User: A tryptophan, side by side with a second one, marks a loop at the site on this target, a sulfatase-modifying factor enzyme-like domain-containing protein from a Nitrospinota bacterium. The binder is a nanobody, numbered sequentially rather than by an antibody scheme.

Target: MKLDAWIRLSAAALILAGGAASAAESKLDRKPVSAAEFWAYRRAGKSPPDTPKPPSAKDPAVNLTWHQANGFCASKHKRLPSVQEWIAACQARTIRFPWWIWEWTSTDAGKRGAGFKTLCGPGPVTCGCTHSYHTTWANQVKGFRCARSRPSVRLGLPPTPPQPQ

Starting nanobody: QVQLQESGGGLVQPGGSLRLSCAASGSVFDIINMGWYRQAPGKQREQVATIFPRGFKRYADSVKGRFTISRDNAKNTVYLQMNSLKPEDTAVYYCNALFEGDESSGVNSWGQGTQVTVSS

This is the structural model for those sequences.
Amino acid sequence: MKLDAWIRLSAAALILAGGAASAAESKLDRKPVSAAEFWAYRRAGKSPPDTPKPPSAKDPAVNLTWHQANGFCASKHKRLPSVQEWIAACQARTIRFPWWIWEWTSTDAGKRGAGFKTLCGPGPVTCGCTHSYHTTWANQVKGFRCARSRPSVRLGLPPTPPQPQ
Amino acid sequence: QVQLQESGGGLVQPGGSLRLSCAASGSVFDIINMGWYRQAPGKQREQVATIFPRGFKRYADSVKGRFTISRDNAKNTVYLQMNSLKPEDTAVYYCNALFEGDESSGVNSWGQGTQVTVSS
Repeated sequence: MKLDAWIRLSAAALILAGGAASAAESKLDRKPVSAAEFWAYRRAGKSPPDTPKPPSAKDPAVNLTWHQANGFCASKHKRLPSVQEWIAACQARTIRFPWWIWEWTSTDAGKRGAGFKTLCGPGPVTCGCTHSYHTTWANQVKGFRCARSRPSVRLGLPPTPPQPQ
Repeated sequence: QVQLQESGGGLVQPGGSLRLSCAASGSVFDIINMGWYRQAPGKQREQVATIFPRGFKRYADSVKGRFTISRDNAKNTVYLQMNSLKPEDTAVYYCNALFEGDESSGVNSWGQGTQVTVSS
């Protein structure tokens, strides 16, 4: 069985940004978006569940694309965190990160090309962000949390996309 | 991809036990996790238990303390030990394996399902 082969820890890919104070000001939510919160959002948009019922309503929402994660955060007047913000929050040890999911970020995956975003995790062992995934892909180990905007900034919300890409 | 072969379902009285097995074969891709799902007639399929690399496990609230997922790496087999069974556990139980490749959305493989019936 190769169940443990997919977890890779890479200290070489860890980027220690000098903007730790700026990342703290962005203030990541303390928890990933829960299944209950995400399903309530999807039901309001009349996108009934076509995925299995999650184990618990309090578990992190998974089986969602980057676009769905971004749209959820925008609907709450929030955003996805950057890699730098996620790393800074992880290293600060002030909030907790689930051990078994990667979290979507707003950061492009660099050389992977168009349509790829960087994900961070799983969990806080190395505070690493070396995983990338196409924005239209989803599975049961990819979730997200939102980051709050600065208090004096209001971001316009685009219309919610009608379907995942 | 991976073929999944389930076994161990059947009819049992309330309070009884069953052990489901899921043997995996045929894959060249790394498995991200394996788990068990169930679906009763007229109901949404639901996650029951999942086992991850390094042995991390997650359970549905309705089965915590009664069901245990475990893995035998030498046999590429995942088990679900179901104790203290209740009529509401009656369902078809499906094994699932998730694989992730660099150029795909991740691939779920499913077994054929095995019926578990708890009859009072």

How should I read the trials?

Model: Every structure and every effect on binding is a computational prediction, not a measurement. Each trial makes substitutions in the best nanobody so far, the template, and is compared with it.

User: Phe56Val + Asp102Asn replaces a CDR2 ring with no steady partner and a CDR3 residue whose backbone hydrogen-bonds to target Arg112. Does this variant bind more tightly than the template?

Model: No, it is predicted to bind about as tightly, so the template stays. Val56 meets target Trp99 and Trp100. Asn102 lets go of target Arg112, which forms a salt bridge with binder Glu103 instead. Gains and losses may cancel.

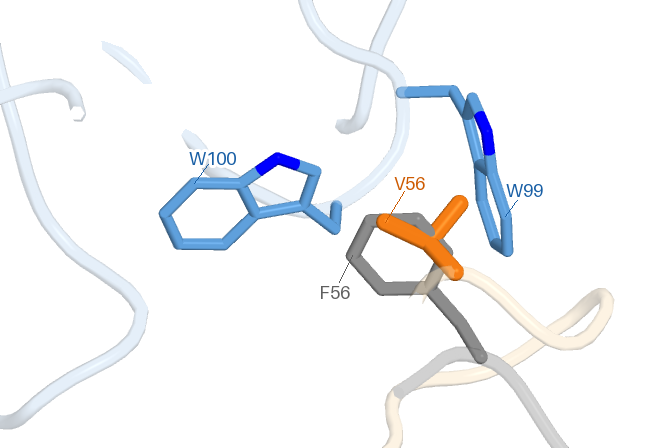
Phe56Val beside target Trp99 and Trp100, with the old side chain gray, the new one orange and target residues blue. Each close-up shows one of several predicted models, with close polar atoms joined by dashes; the description keeps to bonds found in a majority of the models.

User: If Phe56Arg, replacing that same unengaged ring, were the only difference, would binding remain the same?

Model: No, predicted binding increases, and this becomes the template. Arg56 lies against target Trp99, while binder Phe52 loses target Val141. A positive side chain on an aromatic ring suggests a cation–pi interaction, which neither phenylalanine nor valine can make with tryptophan.

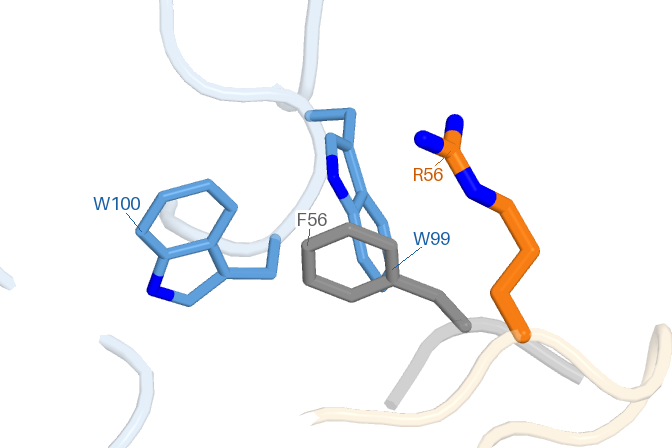
Phe56Arg with target Trp99 and Trp100.

User: Binder Arg58 pairs with target Asp59 and rests on Trp99 and Trp100, while binder Ser105 contacts target Tyr133 and Trp137. Does Arg58Phe + Ser105Leu tighten or loosen the complex?

Model: It greatly loosens the modelled complex, leaving no reliable pose from which to read contacts. Losing the salt bridge is a plausible cause, but leucine could also crowd CDR3.

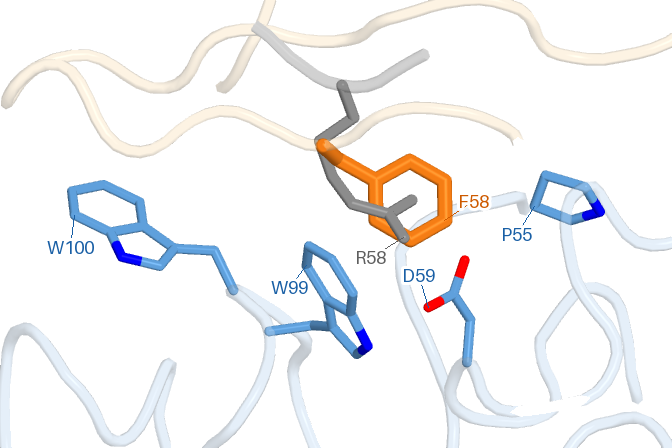
Arg58Phe with target Pro55, Asp59, Trp99 and Trp100.

User: In this template, Tyr59 only grazes target Pro55, and binder Asp102 has no lasting contact. Is the effect of Tyr59Thr + Asp102Phe on affinity positive, negative or null?

Model: Positive in the prediction, and both are carried forward. Thr59 still only grazes the target, and Phe102 finds no partner, although binder Phe52 regains target Val141. The substituted residues' own contacts do not explain the gain.

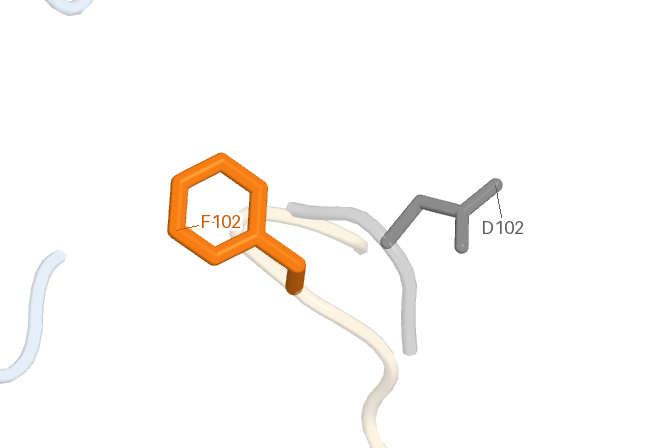
Asp102Phe, with no target residue near enough to draw.

User: Phe52Tyr adds a hydroxyl to the CDR2 ring touching target Trp99, Trp100 and Val141. Does it outperform the template?

Model: No, they are predicted to perform alike, so the template is unchanged. Tyr52 keeps both tryptophans but loses the valine. Elsewhere, binder Arg58 gains target Pro55 and binder Glu103 releases target Arg112. Either ring seems to suit the tryptophan pair.

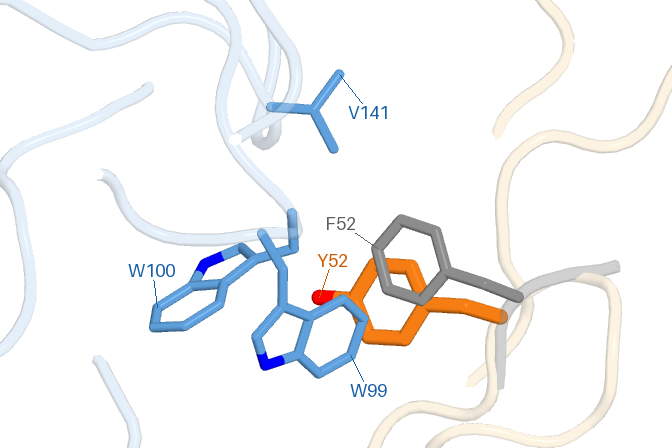
Phe52Tyr with target Trp99, Trp100 and Val141.

User: Gly106Ser alters a CDR3 residue whose backbone hydrogen-bonds to target Tyr133. Does the variant bind more tightly?

Model: No, computed binding is about equal, and glycine stays. Ser106 hydrogen-bonds to target Asn139 instead, probably an even trade.

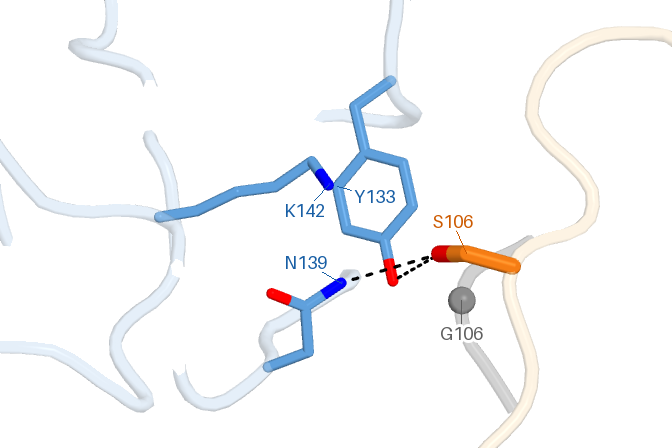
Gly106Ser with target Tyr133, Asn139 and Lys142.

User: Leu98 in CDR3 nestles against target Asn139, Gln140 and Val141. With Leu98Ala alone, would binding remain the same?

Model: No, it is predicted to fall sharply, and the nanobody can no longer be placed with confidence. Alanine's methyl group is probably too small to fill the space against this target loop.

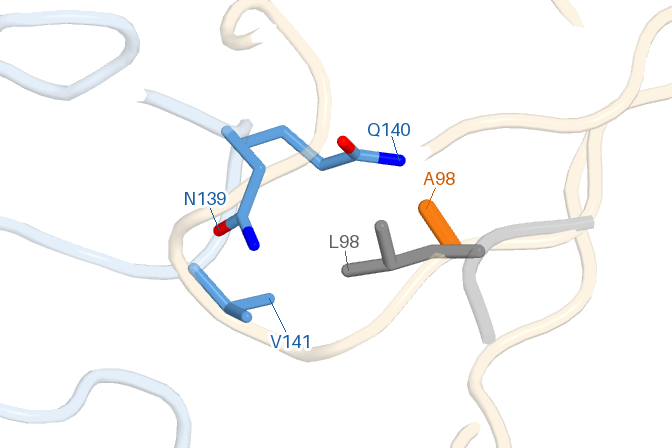
Leu98Ala laid onto the template's pose, with target Asn139, Gln140 and Val141.

User: Glu100 in CDR3 hydrogen-bonds to target His131 and forms a salt bridge with target Lys142. Does Glu100Gln tighten or loosen the complex?

Model: It loosens the modelled complex a great deal. The pose shifts, Gln100 merely brushes target Asn139, and binder Glu103 loses its salt bridge to target Arg112. Glutamine is nearly the same size as glutamate, so the missing negative charge is the likely cause.

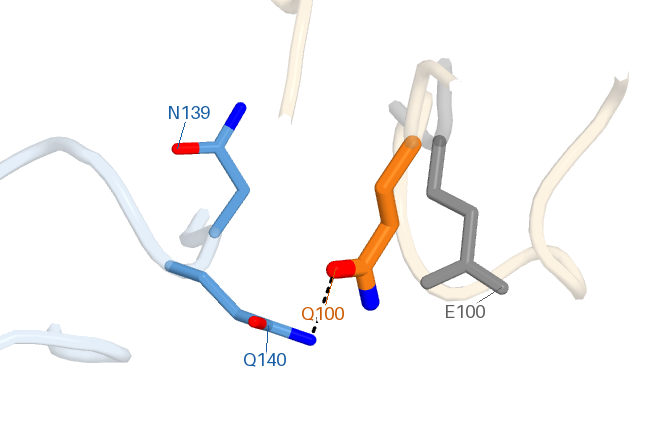
Glu100Gln with target Asn139 and Gln140, the old binder laid onto the new pose.

User: Asn33 in CDR1 lightly touches target Gln140 and Val141, and Lys57 in CDR2 skims target Trp99. Is the effect of Asn33Ile + Lys57His positive, negative or null?

Model: Negative for predicted affinity, so neither is kept. Ile33 settles against target Gln140, His57 stays marginal, and binder Glu103 loses its salt bridge to target Arg112. The added packing apparently does not offset the cost, which could come from either substitution.

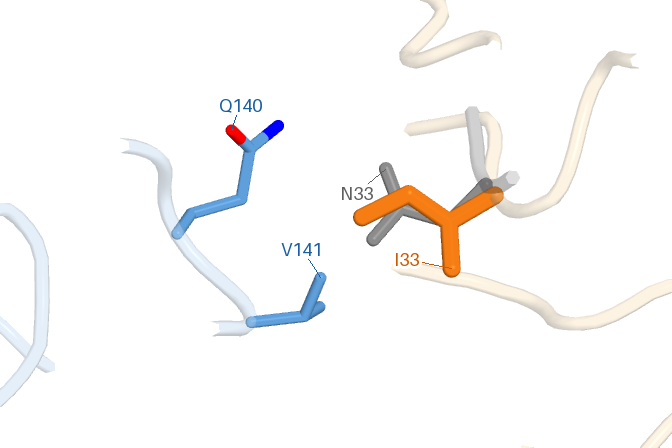
Asn33Ile with target Gln140 and Val141.

User: Arg56Gly + Glu100Asp removes the side chain lying on target Trp99 and shortens the acid that reaches target His131 and Lys142. Does it outperform the template?

Model: No, it is predicted to underperform. Gly56 hardly meets the tryptophan, Asp100 only skims the histidine, and the salt bridges to target Lys142 and Arg112 are gone. Reach may matter along with charge at position 100, though losing Arg56 could also account for the decline.

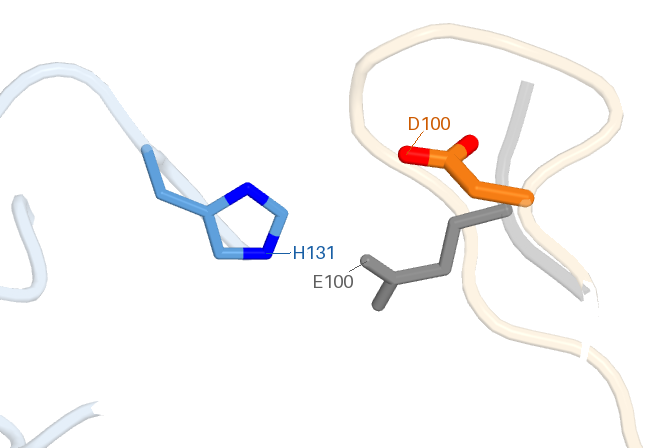
Glu100Asp with target His131, the old binder laid onto the new pose.

User: In CDR3, Asn96 and Asn108 both hydrogen-bond to target Gln140, and the Gly106 backbone bonds to target Tyr133. Does Asn96Ser + Gly106Ile + Asn108Ser bind more tightly?

Model: No, far less tightly by prediction, and no dependable pose emerges. The serines may be too short to reach the glutamine, or isoleucine may distort the loop. This trial cannot separate those effects.

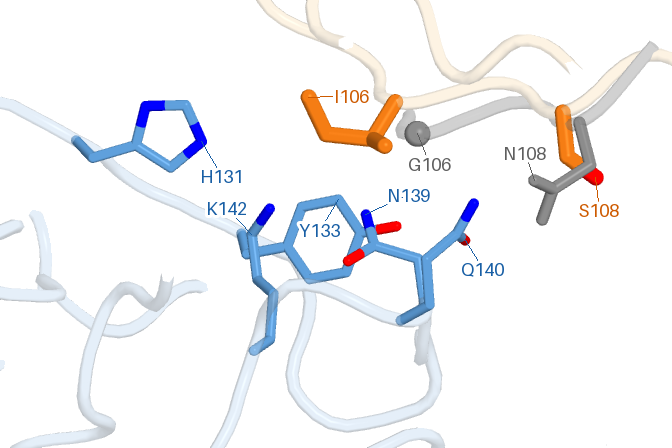
Gly106Ile + Asn108Ser laid onto the template's pose, near target Tyr133, Asn139 and Gln140.

User: Ile32 in CDR1 leans on target Trp102. In CDR3, Ser104 grazes target Tyr133 and Trp137, and Ser105 rests on the latter. With Ile32Glu + Ser104Thr + Ser105Gln, would binding remain the same?

Model: No, it is expected to increase, and all three enter the template. Glu32 just brushes target Val141, while Thr104 and Gln105 keep the contacts the serines had. The longer glutamine might cover target Trp137 better, but the contacts offer no clear explanation.

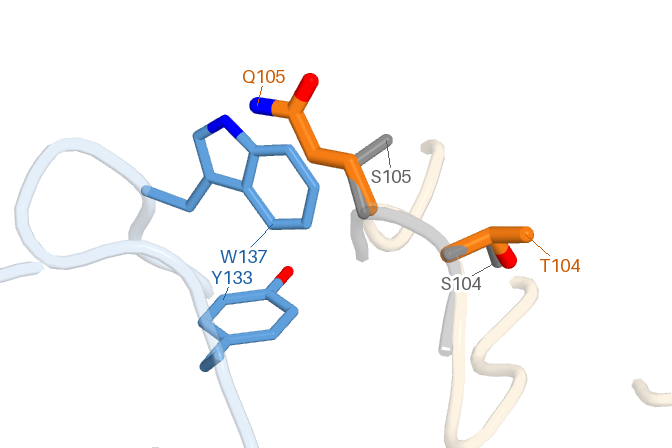
Ser104Thr + Ser105Gln with target Tyr133 and Trp137.

User: Ile31 in CDR1 has no steady partner, and binder Phe52 now touches target Trp99 and Trp100. Does Ile31Val + Phe52Tyr tighten or loosen the complex?

Model: It tightens the modelled complex and becomes the template. Val31 remains unengaged, Tyr52 keeps both tryptophans, and binder Glu32 gains target Trp102. Phe52Tyr alone is neutral on an earlier template, so the gain may come from Val31 adjusting CDR1, from the pairing, or from the changed background.

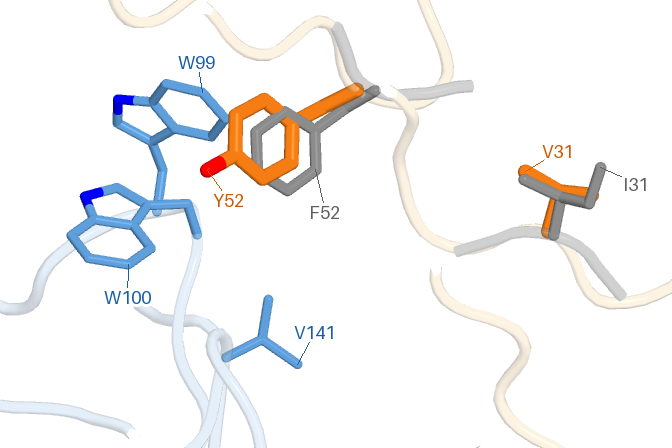
Ile31Val + Phe52Tyr with target Trp99, Trp100 and Val141.

User: Tyr52Asn + Glu100Pro replaces that ring on the tryptophan pair and the acid now bonded to target Asn139 and Lys142. Does it outperform the template?

Model: No, its predicted binding is far weaker. The pose shifts, Asn52 retains only target Trp99, Pro100 meets target Trp102, and binder Asn96 loses target Gln140. Removing the charge probably hurts, as with Glu100Gln, while the lost ring and proline's rigidity may add to it.

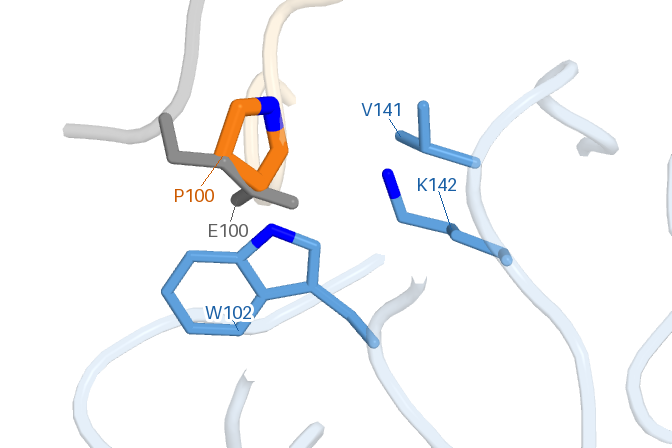
Glu100Pro with target Trp102, Val141 and Lys142, the old binder laid onto the new pose.

User: Leu98Pro changes the leucine against target Asn139, Gln140 and Val141. Does this variant bind more tightly?

Model: No, much less tightly in the model. Pro98 keeps the first two but misses target Val141, and binder Glu32 loses its packing. New contacts elsewhere, including a backbone bond from binder Gly106 to target Ala138, do not compensate. Like alanine, proline probably lacks leucine's reach, and it may strain the backbone.

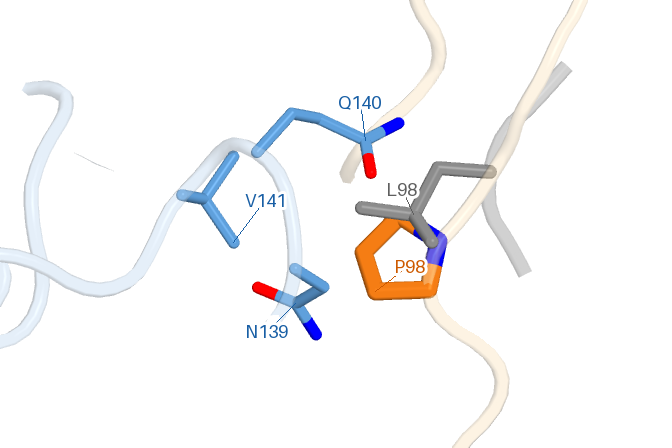
Leu98Pro with target Asn139, Gln140 and Val141.

User: Asn33Gln + Leu98Phe + Gly106Asn changes that same leucine, the asparagine grazing target Gln140 and Val141, and the glycine bonded to target Tyr133. Is the effect positive, negative or null?

Model: Strongly negative for computed affinity. Gln33 stays peripheral and Phe98 touches the same residues as leucine, but Asn106 loses the backbone bond and binder Glu32 loses its packing. The ring may fit poorly, or position 106 may tolerate only small residues; no single substitution can be blamed.

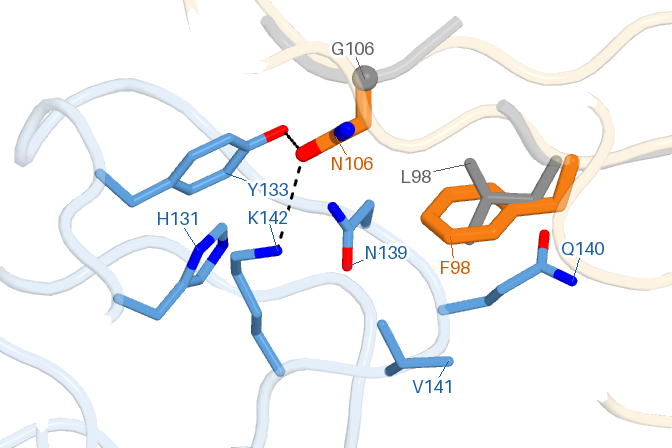
Leu98Phe + Gly106Asn near target Tyr133, Asn139, Gln140 and Val141.

User: Which design is best overall?

Model: The one carrying Ile31Val + Ile32Glu + Phe52Tyr + Phe56Arg + Tyr59Thr + Asp102Phe + Ser104Thr + Ser105Gln. Its predicted binding is far better than the starting nanobody's, and its interface is modelled with confidence.

Final nanobody: QVQLQESGGGLVQPGGSLRLSCAASGSVFDVENMGWYRQAPGKQREQVATIYPRGRKRTADSVKGRFTISRDNAKNTVYLQMNSLKPEDTAVYYCNALFEGFETQGVNSWGQGTQVTVSS

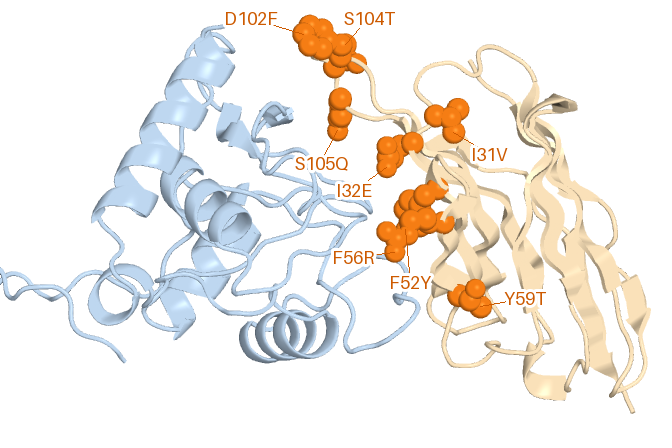
The whole final complex, with the target pale blue, the binder pale orange and side chains that differ from the start as orange spheres.

User: What does this target want from a binder?

Model: The predictions favor a CDR3 fitted to the target loop from Asn139 to Lys142. The clearest preferences are leucine at binder position 98 for packing and glutamate at 100 for pairing with the lysine. Less directly, they support asparagines at 96 and 108 to hydrogen-bond with target Gln140, and glycine or serine at 106.

In CDR2, they favor arginine at 56 against target Trp99 and, less certainly, an aromatic ring at 52 on the tryptophan pair and arginine at 58 facing target Asp59. Framework residues, including Gln44 to Gln47, hold the target stretch from Thr51 to Ser56, though no trial tests them.

The changes to avoid, by these predictions, are shrinking binder Leu98 or making it proline, and neutralizing binder Glu100. Shortening that acid, enlarging positions 98 or 106, and removing binder Arg58 also look risky, although each appears only alongside other substitutions.